Side-chain swaps in a nanobody against SSL2

The starting design is a 122-residue nanobody (VHH) that cannot be placed with any confidence on its target, STRICTOSIDINE SYNTHASE-LIKE 2 (SSL2) from Arabidopsis thaliana. All structures and binding outcomes here are computed predictions, not laboratory measurements.

Target sequence: EGPKHGGESMLTVQIPDFRLIPTTGALGPESFVFDFFGDGPYTGLSDGRIVKWLANESRWIDFAVTTSAREGCEGPHEHQRTEHVCGRPLGLAFDKSTGDLYIADAYMGLLKVGPTGGVATQVLPRELNEALRFTNSLDINPRTGVVYFTDSSSVYQRRNYIGAMMSGDKTGRLMKYDNTKQVTTLLSNLAFVNGVALSQNGDYLLVVETAMCRILRYWLNETSVKSQSHDNYEIFAEGLPGFPDNIKRSPRGGFWVGLNTKHSKLTKFAMSNAWLGRAALGLPVDWMKVHSVWARYNGNGMAVRLSEDSGVILEVFEGKNENKWISISEVEEKDGTLWVGSVNTPFAGMYKI

Starting nanobody: QVQLVETGGGLVQPGGSLRLSCTASGFTFDDYAMNWVRQAPGKGLEWLSGISWNSGDISYADSVKGRFTISRDNAKNTLYLQMNSLQPDDTAVYFCAKDSYYDFWSGYLDYWGQGTQVTVSS

Modelled complex:
């Protein structure tokens, strides 16, 4: 009687014990990264701060800010109204060779800060950086230092993300920045491009298209001659049960994907009829506020771990009762722990598996 | 440890008034929105009112609008509910609840007090 062959089984992640870790004074720990010493995680917040978790002291410390103009940014207020001034760090990745932290800030573009923190500075020349309207996510090849990053829309900033979702916008781009100091567009015409994750061997990227509820695989090792007339990508996963946000590699294999909210019959109908979204955007209605109210009563965030070979769902993370999430942006798995983030909660989740 | 303690409940005649207080500890009170919720005997929970961290946004359920007034004193870590024109169907246990968010529209109610009984009868 031989070992069990190759079948995949889907597991719902048990949530027997968990800890909600407040992010005092700000919201939205929506992504996490650990440094190469295993310290952290680091996360960006709604007031433009990046904070680092000190596990030994069970507290966050300020590590960096994405803008030097801090007046009016910190403390209790409607952070959504000040993000475009104070910055909104969404994606984080360390460059192994320098210890520098690279930051995808929704409004301030692609930034970096040294290993001791401080005020982040622009990586790209000013003109190129200013062309980024909604910098969302990044990942870095630890061997080469190449930075892969996404701009979700060249039309809609984060403060107008409902437009990127509802309008049929396809101005999203996947780009790289390398040691030649050049920015190269790898994919264009993406619909609300969001998370990006490099494969373990560095031979492909997974790229989230939130508005299409799918994930693309972009192959990096093709010759430029073969790929210049055709985009070198394929569909990795589609028909996801919710709107995907960030994607992060799991140390157990595969990729965790945060799903901000599950689909409903209404959202499925709206996705099939983009003209309805465009018509609705023409009305004098604050659609961001409408969505916020709806999400409070109907939000049902989840996350899935996808097989790296087939893109099928291997695990589902979904809280119940007191640990239910209105929205999940990311799951970062490290040392048997899931760090769970959201764009709008005043806490991070820490779940032991 | 987060604690919310309601006081000010009791027996009152129809048309009367009560003022409920909720004293908070164990968290930074002025970072969060606060809410009042009630549960009548044998009934489900009914959200009554919410107030943002700075009192800049306030809302009421239709059942209490014009009769109840929510307020907060961030210096004293205290939430209030002024209840006027009380009727017998206002009889319930009244709960103070902390929001997980600085406004009460986008978060959820993560910590609750033990509640205080309000009884309206002649």

Residues are numbered sequentially along each chain, not by an antibody scheme. Each variant is made from the best design so far and compared with it, and only improvements carry forward.

Problem: Would you keep the Trp53→Gly/Asp57→Ser/Asp99→Glu variant or drop it?

Solution: Either way; predicted binding stays equally poor. The swaps remove a large ring and a negative charge from CDR2 and lengthen an acidic side chain in CDR3. Neither design sits reliably on the target, so there are no contacts to compare, and the starting design stays.

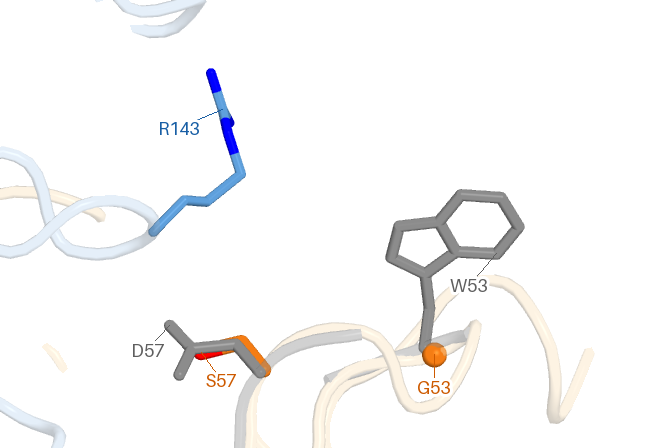
Asp57→Ser and Trp53→Gly near target Arg143, with the old binder laid onto the new pose, old side chains in gray, new ones in orange and target residues in blue. Throughout, dashed lines are the polar contacts of just the one model drawn; some don't hold up in repeat predictions, and the text doesn't count them.

Problem: After Asn35→Ser/Trp53→Gly/Asp57→Ser, how well does this binder bind?

Solution: It is predicted to bind as poorly as before. Pairing the same CDR2 swaps with a smaller polar residue in CDR1 still leaves the nanobody without a definite site.

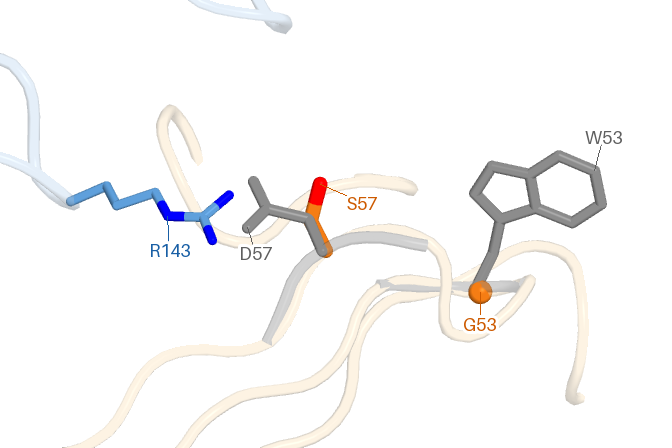
Asp57→Ser and Trp53→Gly near target Arg143, with the old binder overlaid on the new pose.

Problem: Would Tyr101→Glu disrupt binding to the target?

Solution: No, predicted binding is equally poor with or without it. Trading this CDR3 aromatic ring for a negative charge yields no dependable placement, and the swap is left behind.

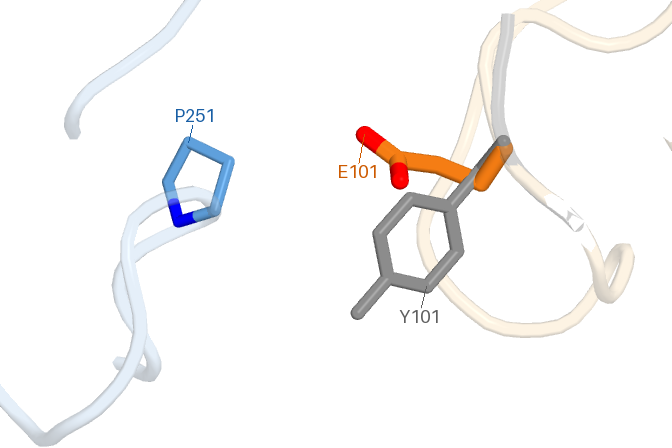
Tyr101→Glu near target Pro251, with the old binder overlaid on the new pose.

Problem: If Ser106→Trp were made, would you call the result a stronger or weaker binder?

Solution: Stronger, by prediction. The nanobody now settles on a site, where the new CDR3 tryptophan lies against target Pro142, Leu198, Gln200 and Arg249 and hydrogen-bonds to the backbone of Gln200. Its broad ring probably supplies an anchor that serine is too small to provide. This becomes the best design so far.

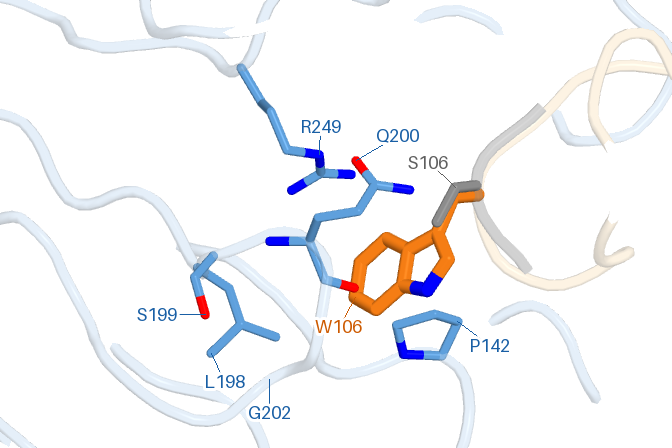
Ser106→Trp among target Pro142, Leu198, Gln200 and Arg249, with the old binder overlaid on the new pose.

Problem: Would you keep the Gly44→Glu variant or drop it?

Solution: Drop it; predicted binding suffers. Framework Gly44 has no consistent contact with the target, yet with glutamate there the nanobody's placement becomes uncertain. The contacts do not explain the loss.

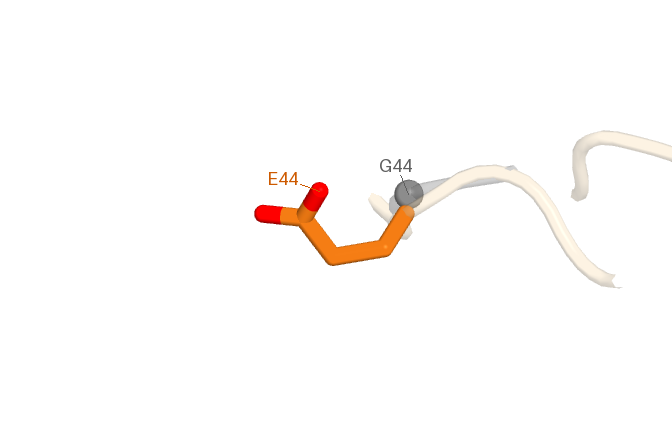
Gly44→Glu, with the old binder overlaid on the new pose and no target residue close enough to draw.

Problem: After Leu109→Met, how well does this binder bind?

Solution: Far better than before, as modelled. Leucine at this CDR3 position rests against target Phe36 and Phe37. Methionine keeps both contacts and adds a backbone-to-backbone hydrogen bond with Phe36. Its flexible, unbranched side chain may fit the rings in a way that lets the two backbones meet. The swap carries forward.

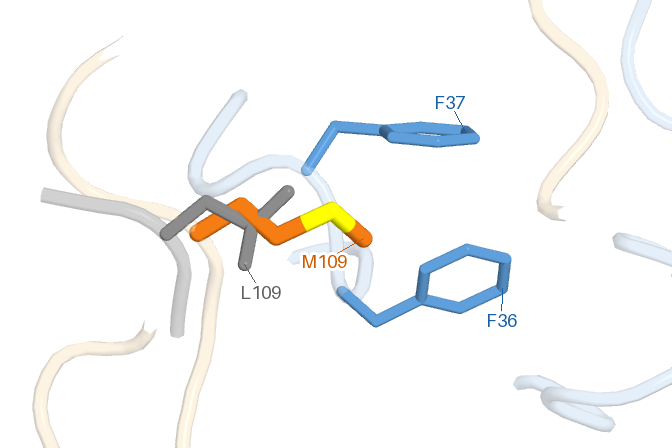
Leu109→Met beside target Phe36 and Phe37.

Problem: Would Trp105→Phe disrupt binding to the target?

Solution: Yes, predicted binding is severely disrupted. Trp105 in CDR3 lies against target Pro142 and Arg143, and with phenylalanine the nanobody no longer has a reliable position. Proline and arginine both pack well against aromatic faces, and the smaller ring may offer them too little surface.

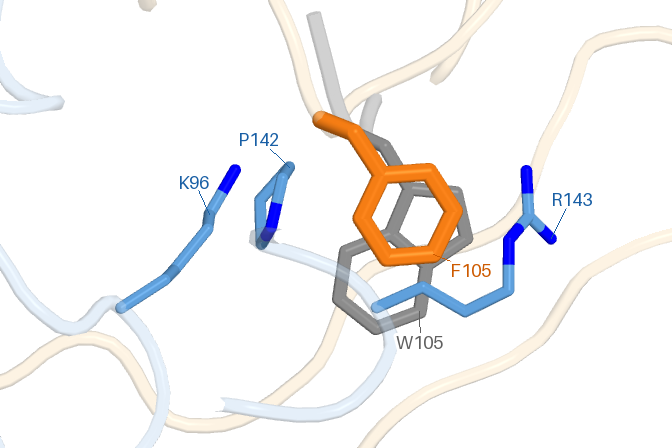
Trp105→Phe with target Lys96, Pro142 and Arg143.

Problem: If Tyr102→Ser/Trp112→Arg were made, would you call the result a stronger or weaker binder?

Solution: Stronger, in the prediction. CDR3 position 102 has no lasting target contact before or after. Framework Trp112 touches target Phe37, whereas arginine does not, and binder Trp47 also loses its contact with Phe37. These losses do not explain the gain, and neither swap can be credited alone. Both carry forward.

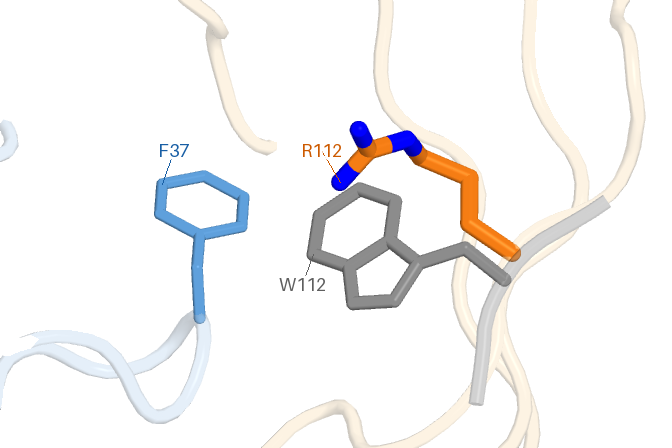
Trp112→Arg near target Phe37.

Problem: Would you keep the Asn35→Trp/Asp57→Ala variant or drop it?

Solution: Drop it; predicted binding suffers badly. In CDR1, Asn35 only grazes target Lys96, while tryptophan packs against target Phe36 and Phe37. In CDR2, alanine removes the salt bridge from Asp57 to target Arg143. New contacts appear elsewhere, but binder Tyr108 loses target Asp335, and binder Met109 no longer packs against Phe36. The missing charge pair, crowding of CDR3 by the new ring, or both could be responsible.

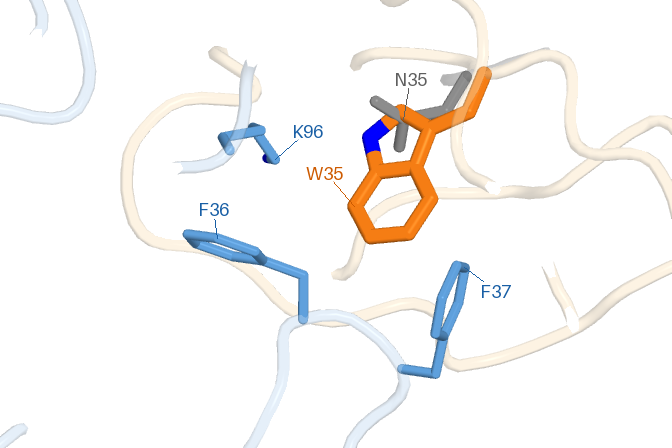
Asn35→Trp with target Phe36, Phe37 and Lys96.

Problem: After Trp105→Tyr, how well does this binder bind?

Solution: It is expected to bind less well than before. Tyrosine still meets target Pro142 and Arg143, but binder Tyr108 loses its contact with target Phe36. New contacts from binder Trp53 and Ser102 to target Glu1 apparently do not compensate. As with phenylalanine, a single ring seems an inadequate substitute for tryptophan's fused pair.

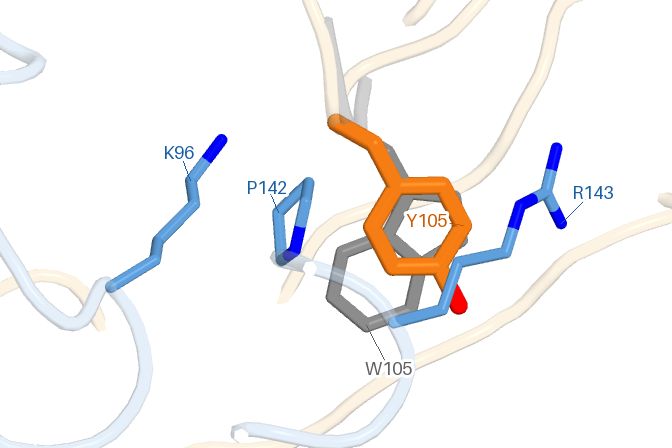
Trp105→Tyr with target Lys96, Pro142 and Arg143.

Problem: Would Gly50→Glu/Trp105→Phe/Tyr111→Val disrupt binding to the target?

Solution: Yes, predicted binding falls sharply, and no trustworthy placement remains. Gly50 in CDR2 and Tyr111 in CDR3 have no stable target contacts to lose, whereas Trp105 covers target Pro142 and Arg143. Trp105→Phe is very damaging alone, so it is the likely cause, though the other swaps may contribute.

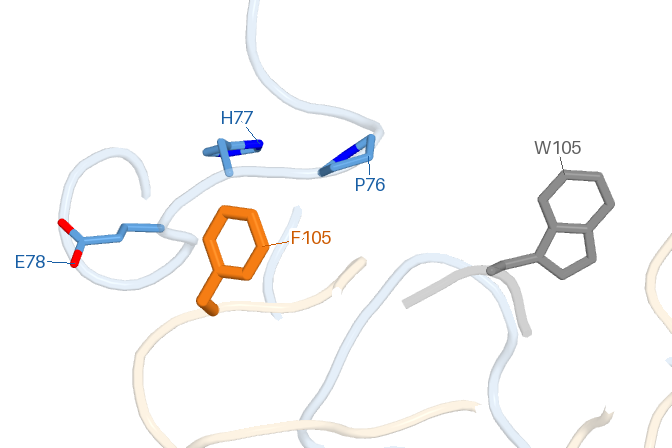
Trp105→Phe near target Pro76, His77 and Glu78, with the old binder overlaid on the new pose.

Problem: If Ala61→Pro were made, would you call the result a stronger or weaker binder?

Solution: Stronger, as computed. Both residues at this framework position merely brush target Ser97, but binder Trp105 now also reaches target Lys96. Proline restricts the backbone, so the benefit may come indirectly from a stiffer framework. The swap joins the best design so far.

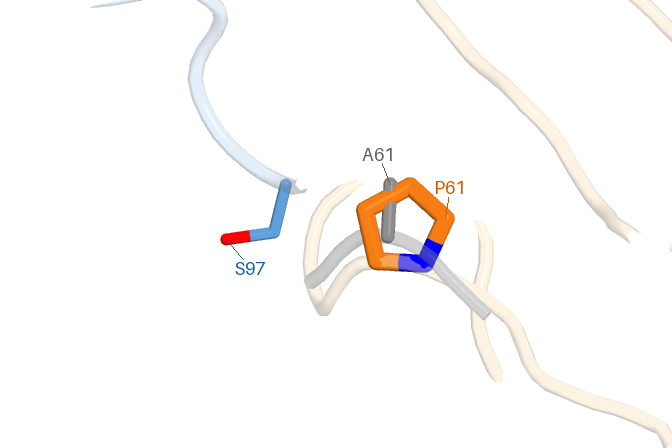
Ala61→Pro beside target Ser97.

Problem: Would you keep the Trp53→Gly/Trp105→Tyr variant or drop it?

Solution: Drop it; predicted binding declines. CDR2 position 53 has no regular target contact in either form. Tyr105 keeps target Pro142 and Arg143 and adds a hydrogen bond to Arg143, but gives up Lys96. Its binder neighbour Trp106 loses target Asn201 and Gly202. The lost packing seems to outweigh both the hydrogen bond and the contacts gained elsewhere.

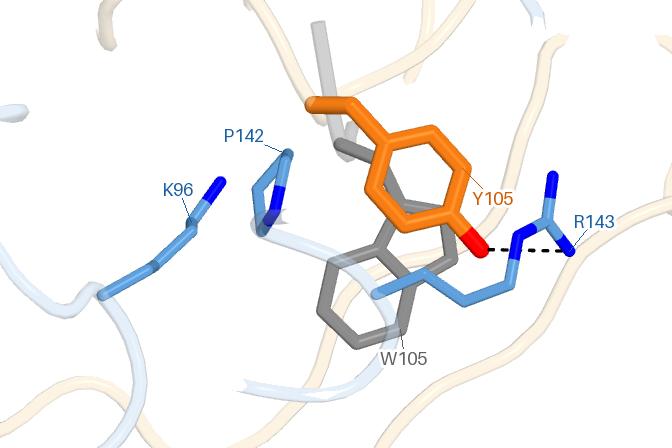
Trp105→Tyr beside target Lys96, Pro142 and Arg143.

Problem: After Phe104→Tyr/Met109→Trp, how well does this binder bind?

Solution: Far less well, according to the prediction. Beforehand, Phe104 in CDR3 makes a backbone hydrogen bond to target Lys96, and Met109 holds target Phe36 and Phe37. Afterwards, the nanobody cannot be placed with confidence. Tryptophan may be too bulky for methionine's spot, but its effect cannot be separated from that of the hydroxyl added at 104.

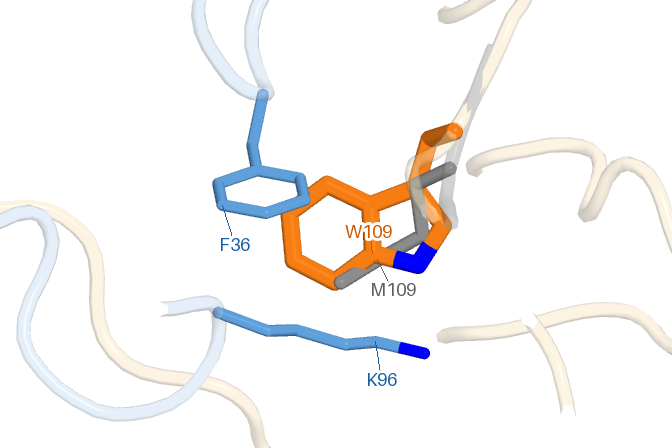
Met109→Trp near target Phe36 and Lys96, with the old binder overlaid on the new pose.

Problem: Would Ser59→Thr/Trp105→Tyr disrupt binding to the target?

Solution: Yes, modelled binding is much weaker. Thr59 in CDR2 just skims target Arg143, where serine has no steady contact. Tyr105 again gains a hydrogen bond to Arg143 and loses target Lys96, while binder Trp106 loses target Asn201 and Gly202. Gains elsewhere include a hydrogen bond from binder Asn35 to Lys96. The contacts do not explain why this drop is larger than with tyrosine alone.

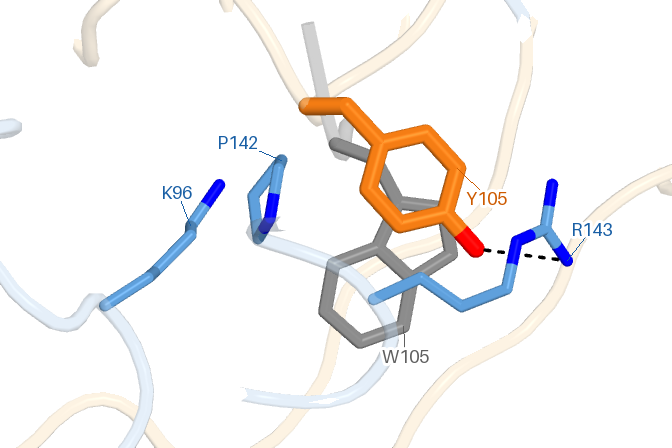
Trp105→Tyr and target residues Lys96, Pro142 and Arg143.

Problem: If Trp105→Tyr/Tyr111→Val were made, would you call the result a stronger or weaker binder?

Solution: Weaker, by prediction. Position 111 has no consistent target partner either way. Tyr105 retains target Pro142 and Arg143 but not Lys96, and binder Trp106 again parts from target Asn201 and Gly202. This recurring pattern suggests that Trp105 also helps seat its neighbour.

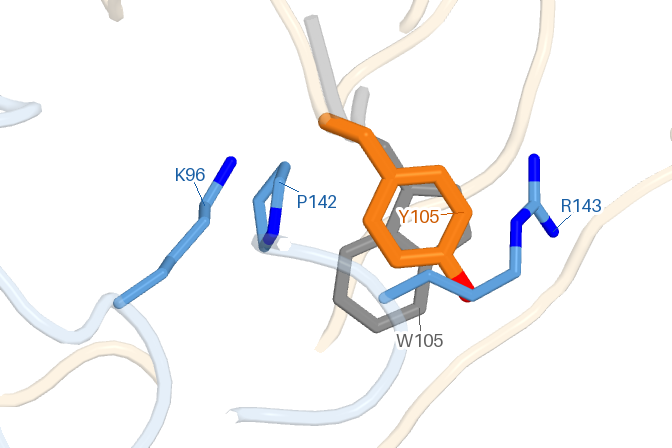
Trp105→Tyr near target Lys96, Pro142 and Arg143.

Problem: Would you keep the Asp89→Glu variant or drop it?

Solution: Either way; predicted binding is about the same. This framework swap preserves the charge at a position that does not engage the target. Binder Trp47 loses target Ser97 and binder Trp106 loses target Gly202, at no evident cost. With no gain, Asp89 stays.

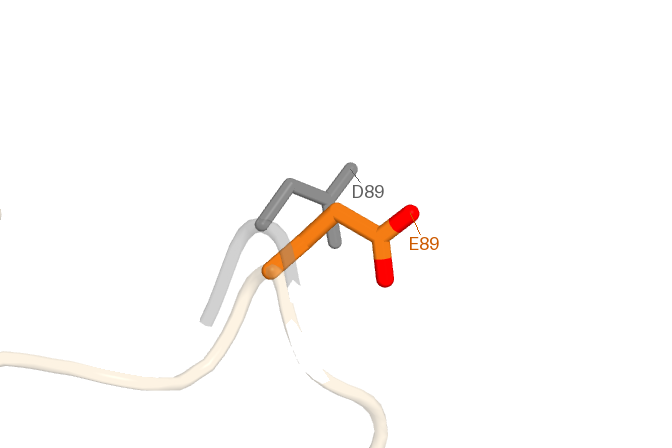
Asp89→Glu, with no target residue close enough to draw.

The best design overall carries Ala61→Pro/Tyr102→Ser/Ser106→Trp/Leu109→Met/Trp112→Arg. It is predicted to bind far better than the start, and its interface is modelled with confidence.

Final nanobody: QVQLVETGGGLVQPGGSLRLSCTASGFTFDDYAMNWVRQAPGKGLEWLSGISWNSGDISYPDSVKGRFTISRDNAKNTLYLQMNSLQPDDTAVYFCAKDSYSDFWWGYMDYRGQGTQVTVSS

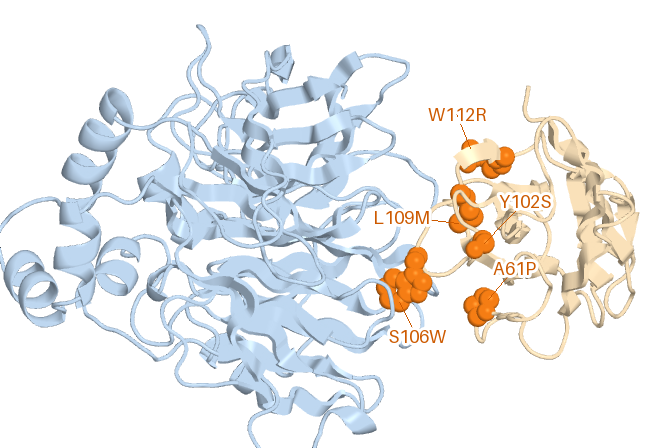
The whole final complex, with the target in pale blue, the binder in pale orange and side chains that differ from the start as orange spheres.

The predictions favor a binder that lays large aromatic CDR3 side chains across a site made mostly of target loops. Position 106 needs tryptophan's broad face for target Pro142, Leu198 and Gln200 through Gly202, along with a hydrogen bond to the Gln200 backbone. Position 105 also prefers tryptophan, covering target Lys96, Pro142 and Arg143. At 109, flexible methionine suits target Phe36 and Phe37 better than branched leucine does.

Other contacts support this core, although no variant isolates their value in the final pose. Binder Tyr108 packs against target Phe36, Gly38, Lys334 and Asp335 and hydrogen-bonds to Asp335. Acidic Asp57 pairs with target Arg143, Tyr101 hydrogen-bonds to target Gln200, and the Phe104 backbone bonds to target Lys96. In the framework, hydrophobic Val37 and Leu45 meet target Phe37, while Trp47 rests on target Lys96 and Ser97. Pro61 and the Ser102/Arg112 pair are favored despite little direct contact.

The predictions argue against a smaller ring at 105, even one that adds a hydrogen bond, and against glutamate at 44. They also disfavor two combinations: tryptophan at 109 with tyrosine at 104, and tryptophan at 35 with loss of the acid at 57.